Shaping a nanobody against NHP2-like protein 1

How does a binder grip a surface that mixes charged groups, amides and nonpolar side chains? Polar groups give up water when buried and need new partners, while nonpolar ones need a close fit. This site on NHP2-like protein 1, formed mostly by helices and loops, poses both demands. All structures and binding effects here come from computation rather than measurement.

Target sequence: MSEVEVNPKAYPLADAQLTKTLLDLVQQSCNYKQLRKGANEATKTLNRGIAEFIVMAADAEPLEIILHLPLLCEDKNVPYVFVRSKQALGRACGVSRPVIACSITIKEGSQLKPQIQSVQQAIERLLV

Starting nanobody: QVQLVESGGGMVQPGGSLRLSCAASGFTVYDNLMSWVRRAPGKGPEWVSTIRSRTDKTSYADSVKGRFTISRDNAKNTLYLQMNSLKPEDTALYYCATPLREDGRRKVHWGQGTQVTVSS

Predicted structure:
Amino acid sequence: MSEVEVNPKAYPLADAQLTKTLLDLVQQSCNYKQLRKGANEATKTLNRGIAEFIVMAADAEPLEIILHLPLLCEDKNVPYVFVRSKQALGRACGVSRPVIACSITIKEGSQLKPQIQSVQQAIERLLV
Amino acid sequence: QVQLVESGGGMVQPGGSLRLSCAASGFTVYDNLMSWVRRAPGKGPEWVSTIRSRTDKTSYADSVKGRFTISRDNAKNTLYLQMNSLKPEDTALYYCATPLREDGRRKVHWGQGTQVTVSS
Repeated sequence: MSEVEVNPKAYPLADAQLTKTLLDLVQQSCNYKQLRKGANEATKTLNRGIAEFIVMAADAEPLEIILHLPLLCEDKNVPYVFVRSKQALGRACGVSRPVIACSITIKEGSQLKPQIQSVQQAIERLLV
Repeated sequence: QVQLVESGGGMVQPGGSLRLSCAASGFTVYDNLMSWVRRAPGKGPEWVSTIRSRTDKTSYADSVKGRFTISRDNAKNTLYLQMNSLKPEDTALYYCATPLREDGRRKVHWGQGTQVTVSS
């Protein structure tokens, strides 16, 4: 069996278990109106200081179109992570097209806060 | 030249305490995410704790939460791990680690580690 190679610049990359957790939370965030879809929208949330964390797709073609996001996240101290599939991320976002980046946003009193915090910790441990 | 040098390990009885240090050069500890990772005999690496860049926000593995405290001294460019209530399962080689950006890529740097042995 051959394995799909992932661009090493798509770092950190979520494993299968974290990917399931991330995609479920993205879908829930969409339902709670705490999701912005797209690289440009993700950039805006980072600049406005309203991003909880950023999810990107490692199979974006070319990957370079989203590589400013890791740098901006580091500058803004916002956790970020890659999943393998833009198709899977698009489905989690509730759209029928691929999504290469999305932002889970801050919402006061959100019922998703414990799940968001758990994911933020999981992302931080991936960076090592 | 990036360098990380861990120190402060040793032998200690269960219930004891140790403070680990990680002296950094070639980069600024304050400006970078810094982590402690440990490797017990016969096991792979286990994440222990992280402190975020430019903040006091910290996180801990469940196995050490409440017993270990990560901190840094920006004037000395040094990362610390205060370890209290040590248990035999804390026995491991402890490393500090940081993902630095080099040539557009993130590369993890770590030192040679400091040995912590907890036994009666």

Numbering runs sequentially along each chain, without an antibody scheme. Each trial changes the current lead, initially the starting nanobody, and changes carry forward only when predicted binding improves.

Problem 1. The binder's Arg52, in CDR2, forms a salt bridge with target Glu124. In CDR3, Pro99 rests against target Leu127, and Arg106 pairs with target Glu74 while contacting Tyr11 and Tyr80. How would you describe the joint impact of R52P, P99A and R106T on binding?

Solution. Strongly negative, the prediction says. The variant cannot be placed reliably, so its contacts are unknown. Lost salt bridges are a plausible cause, but no single change can be blamed.

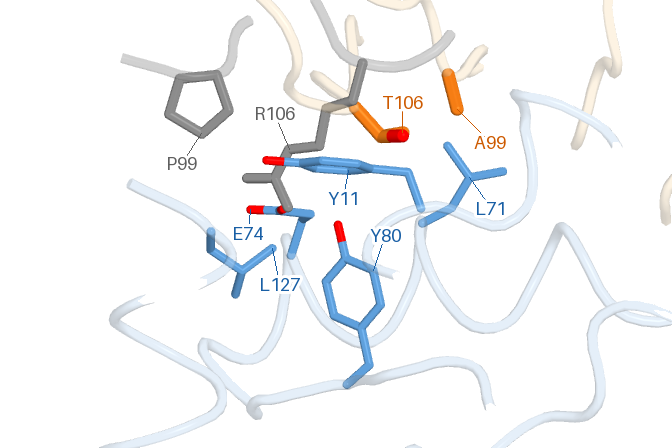
R106T and P99A are shown with old side chains in gray, new ones in orange, and target Tyr11, Glu74, Tyr80 and Leu127 in blue. Here and below, any dashes link polar atoms that lie close in one sampled model; the text goes by what most predictions agree on, which may be fewer bonds.

Problem 2. This trial combines R52S, R54E and S59D in CDR2. Arg52 pairs with target Glu124, Arg54 grazes target Asp75, and Ser59 touches target Gln121 and hydrogen-bonds to Glu124. Where does the variant stand relative to the current lead?

Solution. Far behind in predicted binding, with no dependable pose. Removing positive charges and adding negative ones probably suits this acidic stretch poorly.

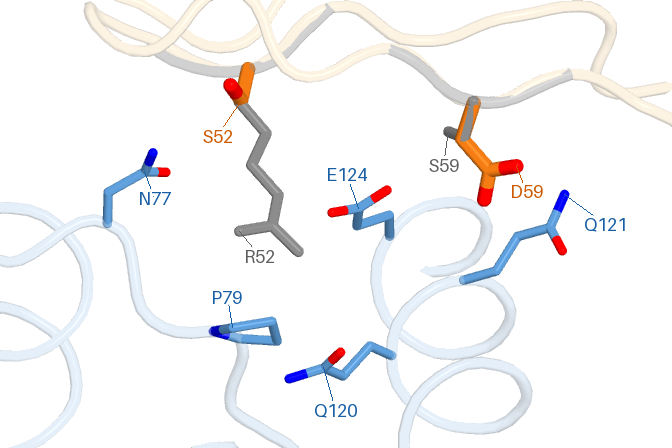
R52S and S59D are laid onto the earlier design's pose near target Asn77, Gln121 and Glu124.

Problem 3. Arg101 in CDR3 lies against target Leu71 and forms a salt bridge with target Glu74. Might the R101W variant be expected to bind more poorly?

Solution. Yes, poorer binding is expected, and the new contacts are uncertain. Tryptophan offers ample nonpolar surface, but that presumably cannot replace the charge pairing.

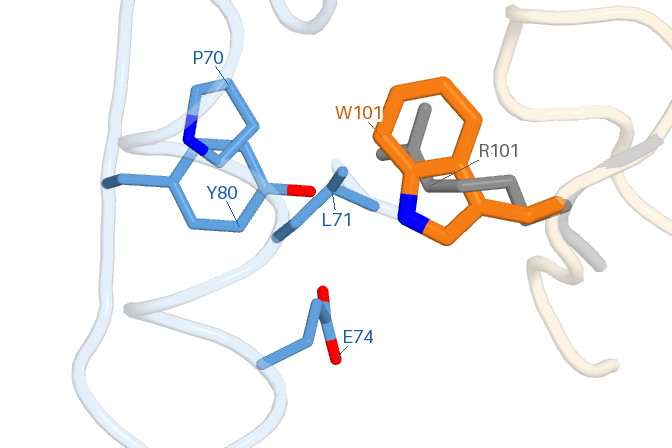
R101W appears with target Pro70, Leu71, Glu74 and Tyr80.

Problem 4. Thr55 in CDR2 only brushes Asn77, in a target loop. Would the T55D variant bind less well than the current lead?

Solution. No, it is predicted to bind better, and it becomes the current lead. Asp55 hydrogen-bonds to target Asn77, and the match between a carboxylate acceptor and an amide donor likely explains the gain. Elsewhere, binder Leu33 meets target Glu124, binder Arg52 bonds to the Asn77 backbone, and binder Arg101 bonds to target Tyr80. The binder's Ser59 and Tyr60 lose their hydrogen bonds to the target.

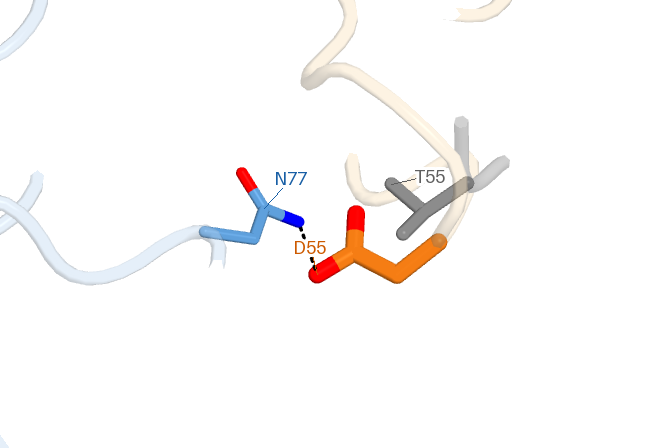
T55D is shown beside target Asn77.

Problem 5. Leu33 in CDR1 touches target Glu124. In CDR2, Ser53 hydrogen-bonds to target Asn77 through both backbone and side chain, and Arg54 bonds to the backbone of target Glu74 and Asp75. What impact would L33A, S53P and R54Y have together?

Solution. A large negative one is predicted, with no trustworthy pose. Proline lacks both serine's hydroxyl and its backbone NH, alanine has less reach than leucine, and tyrosine is uncharged. Any of these could contribute.

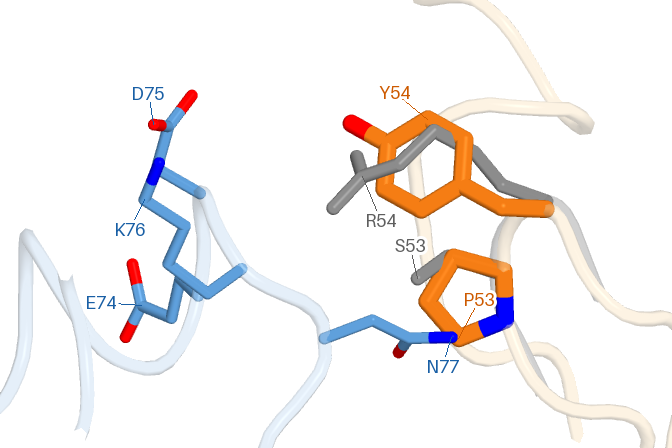
R54Y and S53P are overlaid on the earlier design's pose beside target Glu74, Asp75 and Asn77.

Problem 6. Val108 in CDR3 makes only glancing contact with target Tyr11, Leu127 and Val128. Where does V108L stand against the current lead?

Solution. About level in predicted binding, so the change is not kept. Leu108 does settle against target Val128, but the extra nonpolar contact seems to add little.

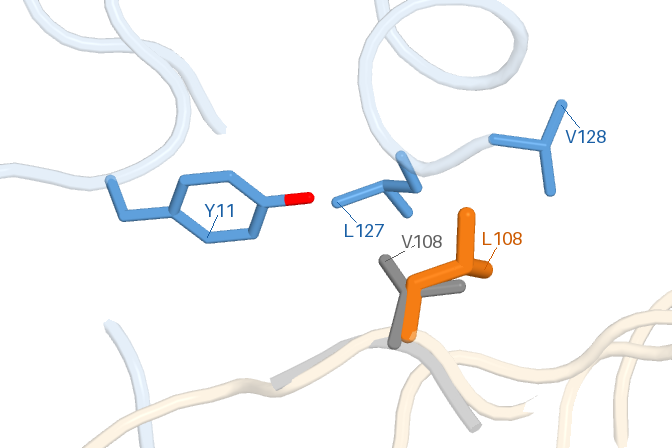
V108L appears among target Tyr11, Leu127 and Val128.

Problem 7. Tyr30 in CDR1 has no lasting target contact. Binder Asp55 bonds to target Asn77, and binder Arg101 engages target Leu71, Glu74 and Tyr80. Might a variant with Y30S, D55S and R101H bind more poorly?

Solution. Yes, much poorer binding is expected, and its placement is unresolved. Histidine is shorter than arginine and mostly neutral, so the Glu74 salt bridge probably suffers, though the other changes may share responsibility.

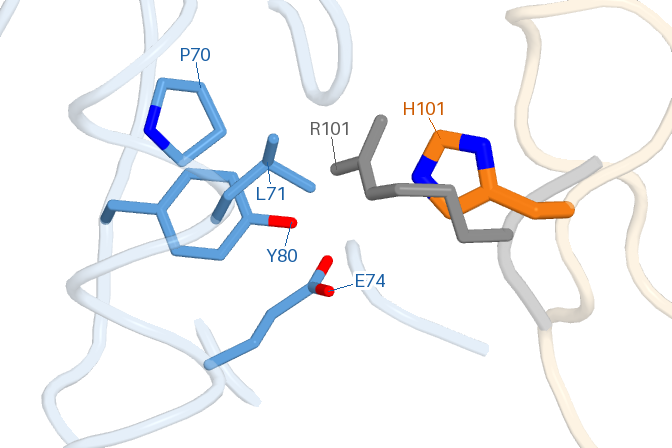
R101H is drawn with target Leu71, Glu74 and Tyr80.

Problem 8. R101Y alone replaces the binder arginine that touches target Leu71, pairs with Glu74 and bonds to Tyr80. Would this variant bind less well?

Solution. Yes, far less well in the prediction, which yields no reliable contacts. Tyrosine can pack and donate a hydrogen bond, so the missing ingredient is likely arginine's charge or flexible reach.

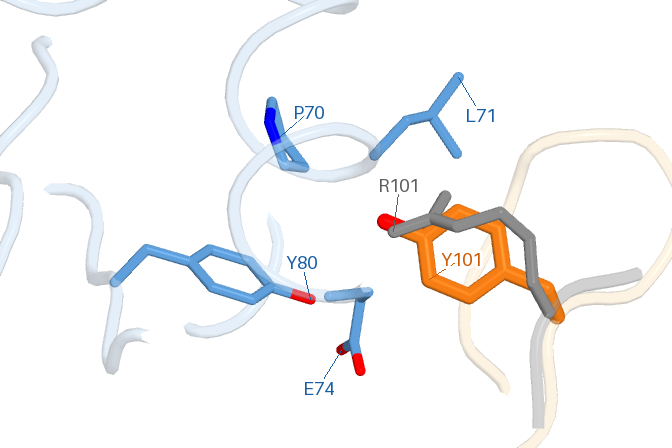
R101Y is shown near target Leu71, Glu74 and Tyr80.

Problem 9. Ser35 in CDR1 touches target Val128. Binder Arg52 links target Glu124 with the Asn77 backbone, while binder Arg54 holds the backbone of target Glu74 and Asp75. How would you describe the impact of S35Q, R52K and R54G?

Solution. Strongly negative, as computed, without a settled pose. Lysine keeps the charge but lacks arginine's broad array of donors, glutamine may crowd its neighbors, and glycine removes a side chain. The trial cannot separate these effects.

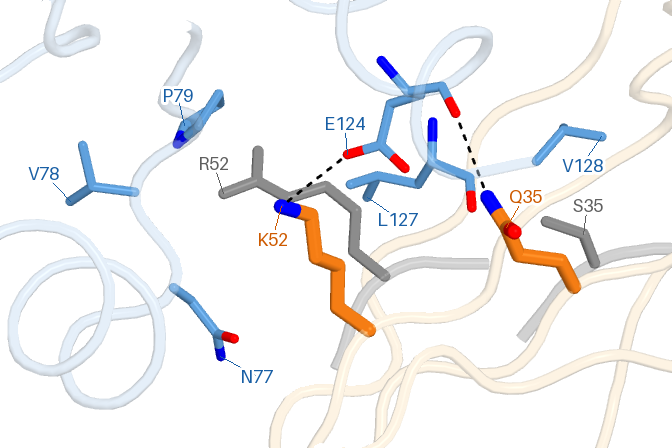
R52K and S35Q appear with target Asn77, Glu124 and Val128.

Problem 10. R101G removes the CDR3 side chain that contacts target Leu71, Glu74 and Tyr80. Where does this variant stand relative to the current lead?

Solution. It is predicted to fall far behind and cannot be positioned with confidence. Glycine supplies neither packing nor charge and may loosen the loop. Like tryptophan, histidine and tyrosine, it probably leaves target Glu74 short of a positive partner.

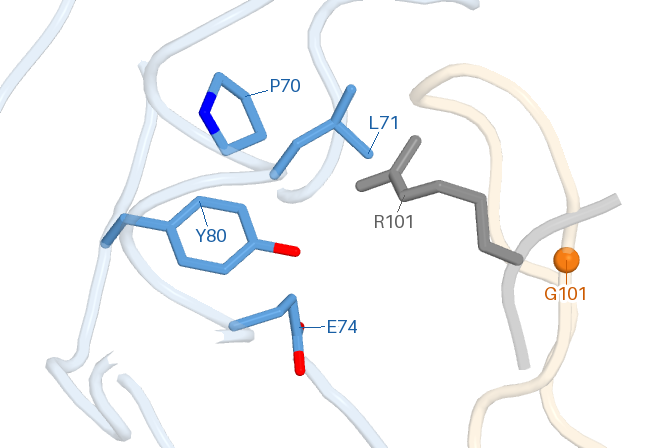
R101G is drawn beside target Leu71, Glu74 and Tyr80.

Problem 11. Binder Ser53 uses both its hydroxyl and its backbone to hydrogen-bond with target Asn77. Might S53I be expected to weaken binding?

Solution. Yes, a large loss is expected, with no clear pose. Isoleucine has no hydroxyl, and its branched bulk may also push the backbone away from Asn77.

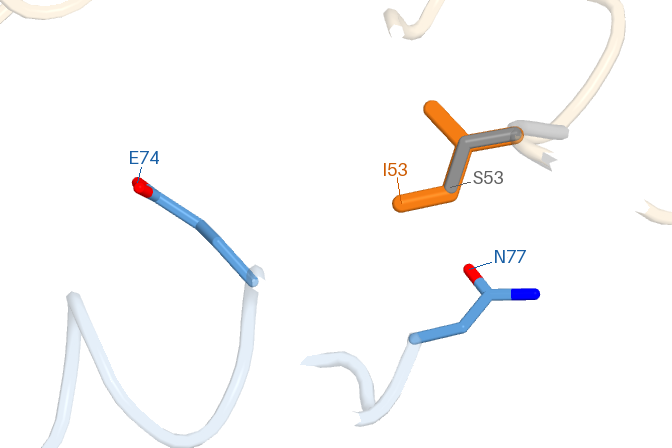
S53I is shown with target Glu74 and Asn77.

Problem 12. Binder Arg52 forms a salt bridge with target Glu124 and bonds to the backbone of target Asn77. Would a variant with only R52S bind less well?

Solution. Yes, predicted binding is far weaker. No dependable structure emerges, but serine is neutral and presumably too short to connect that helix and loop of the target.

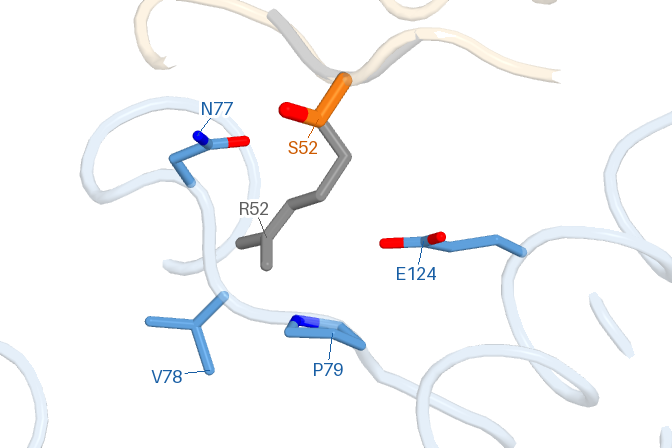
R52S is laid onto the earlier design's pose near target Asn77, Pro79 and Glu124.

Problem 13. Binder Arg54 bonds to the backbone of target Glu74 and Asp75. In CDR3, Pro99 sits against target Leu127, and Val108 skims target Tyr11, Leu127 and Val128. What is the impact of R54A, P99V and V108M?

Solution. The predicted impact is strongly negative, and the new contacts cannot be established. Lost hydrogen bonds, a reshaped CDR3 or crowding by methionine could each play a part.

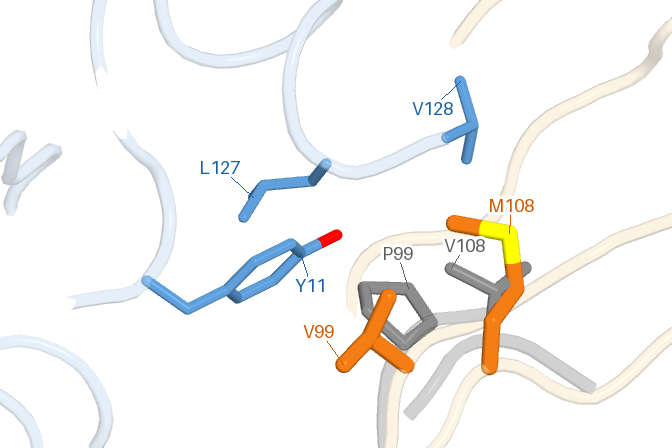
V108M and P99V are overlaid on the earlier design's pose with target Tyr11, Leu127 and Val128.

Problem 14. Binder Asp55 bonds to target Asn77, binder Ser59 touches target Gln121, and binder Val108 grazes target Tyr11, Leu127 and Val128. Where does a variant with D55V, S59Y and V108P stand?

Solution. Ahead in predicted binding, so it becomes the current lead with all three changes. Tyr59 spreads across target Gln120, Gln121 and Glu124, Pro108 fits against target Tyr11 and Val128, and Val55 only brushes Asn77. Binder Trp47 gains contact with target Gln121 and Val128, while binder Arg101 loses its bond to target Tyr80. Broader packing may outweigh the lost hydrogen bonds, although no change earns the credit alone.

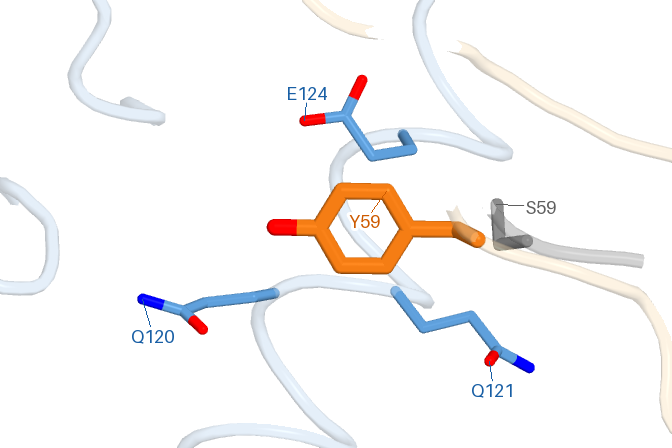
S59Y appears beside target Gln120, Gln121 and Glu124.

Problem 15. Ser35 in CDR1 now scarcely reaches target Val128. Might the S35G variant bind more poorly?

Solution. No, similar binding is expected, and the current lead keeps its serine. Gly35 makes equally faint contact, suggesting that the hydroxyl contributes little. Binder Trp47 loses its contact with Val128 at no evident cost.

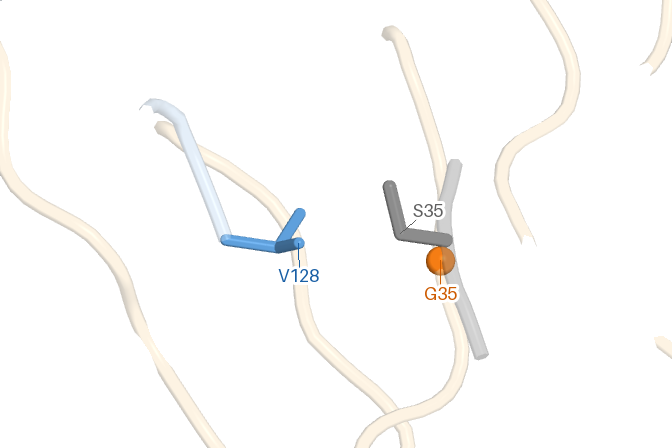
S35G is drawn with target Val128.

Problem 16. Val55 in CDR2 lightly touches target Asn77. Would the V55D variant bind less well than the current lead?

Solution. No, it is predicted to bind far better and becomes the current lead. Asp55 again hydrogen-bonds to Asn77, which valine's side chain cannot do. Binder Tyr59 gains a hydrogen bond to target Glu124, and binder Leu33 shifts from target Leu127 to Glu124. Target Val128 meets binder Ser35 but loses binder Val37 and Trp47. Trial 14 therefore probably advances in spite of its valine.

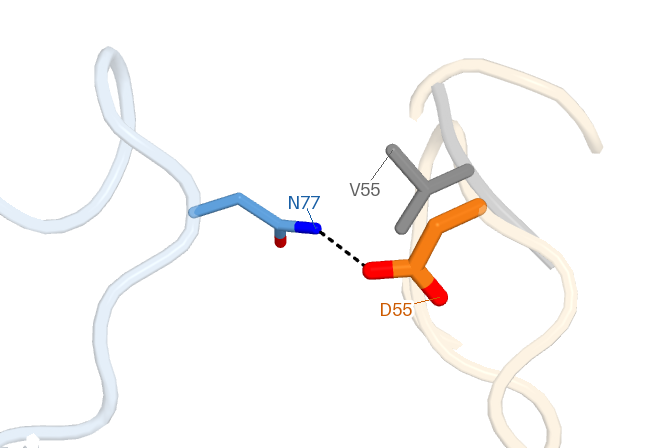
V55D is shown beside target Asn77.

The best design overall carries T55D, S59Y and V108P. It is predicted to bind far better than the start, and its interface is modelled with confidence.

Final sequence: QVQLVESGGGMVQPGGSLRLSCAASGFTVYDNLMSWVRRAPGKGPEWVSTIRSRDDKTYYADSVKGRFTISRDNAKNTLYLQMNSLKPEDTALYYCATPLREDGRRKPHWGQGTQVTVSS

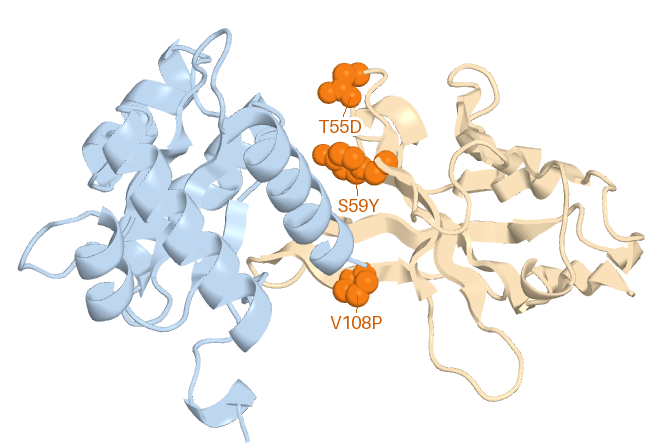
The whole final complex shows the target in pale blue, the binder in pale orange, and the side chains changed by T55D, S59Y and V108P as orange spheres.

The predictions favor a binder that meets this target's glutamates with arginines: Arg52 for target Glu124, and Arg101 and Arg106 for target Glu74. Single changes support positions 52 and 101, whereas the case for binder Arg106, like that for Arg54, rests on modelled contacts and combined changes. Around target Asn77, they favor short hydrogen-bonding side chains, serine at binder position 53 and aspartate at 55.

Packing completes the modelled interface. Binder Trp47 and Tyr59 cover target Gln121, while binder Pro99 and Pro108 meet target Leu127 and Val128. Tyr59 and Pro108 are supported only as a pair, and glycine at 35 or leucine in place of Val108 makes little difference. The predictions argue against neutral replacements for the binder's key arginines, nonpolar side chains facing target Asn77, and a broadly acidic CDR2. They favor added negative charge where a hydrogen-bond donor on the target is placed to meet it.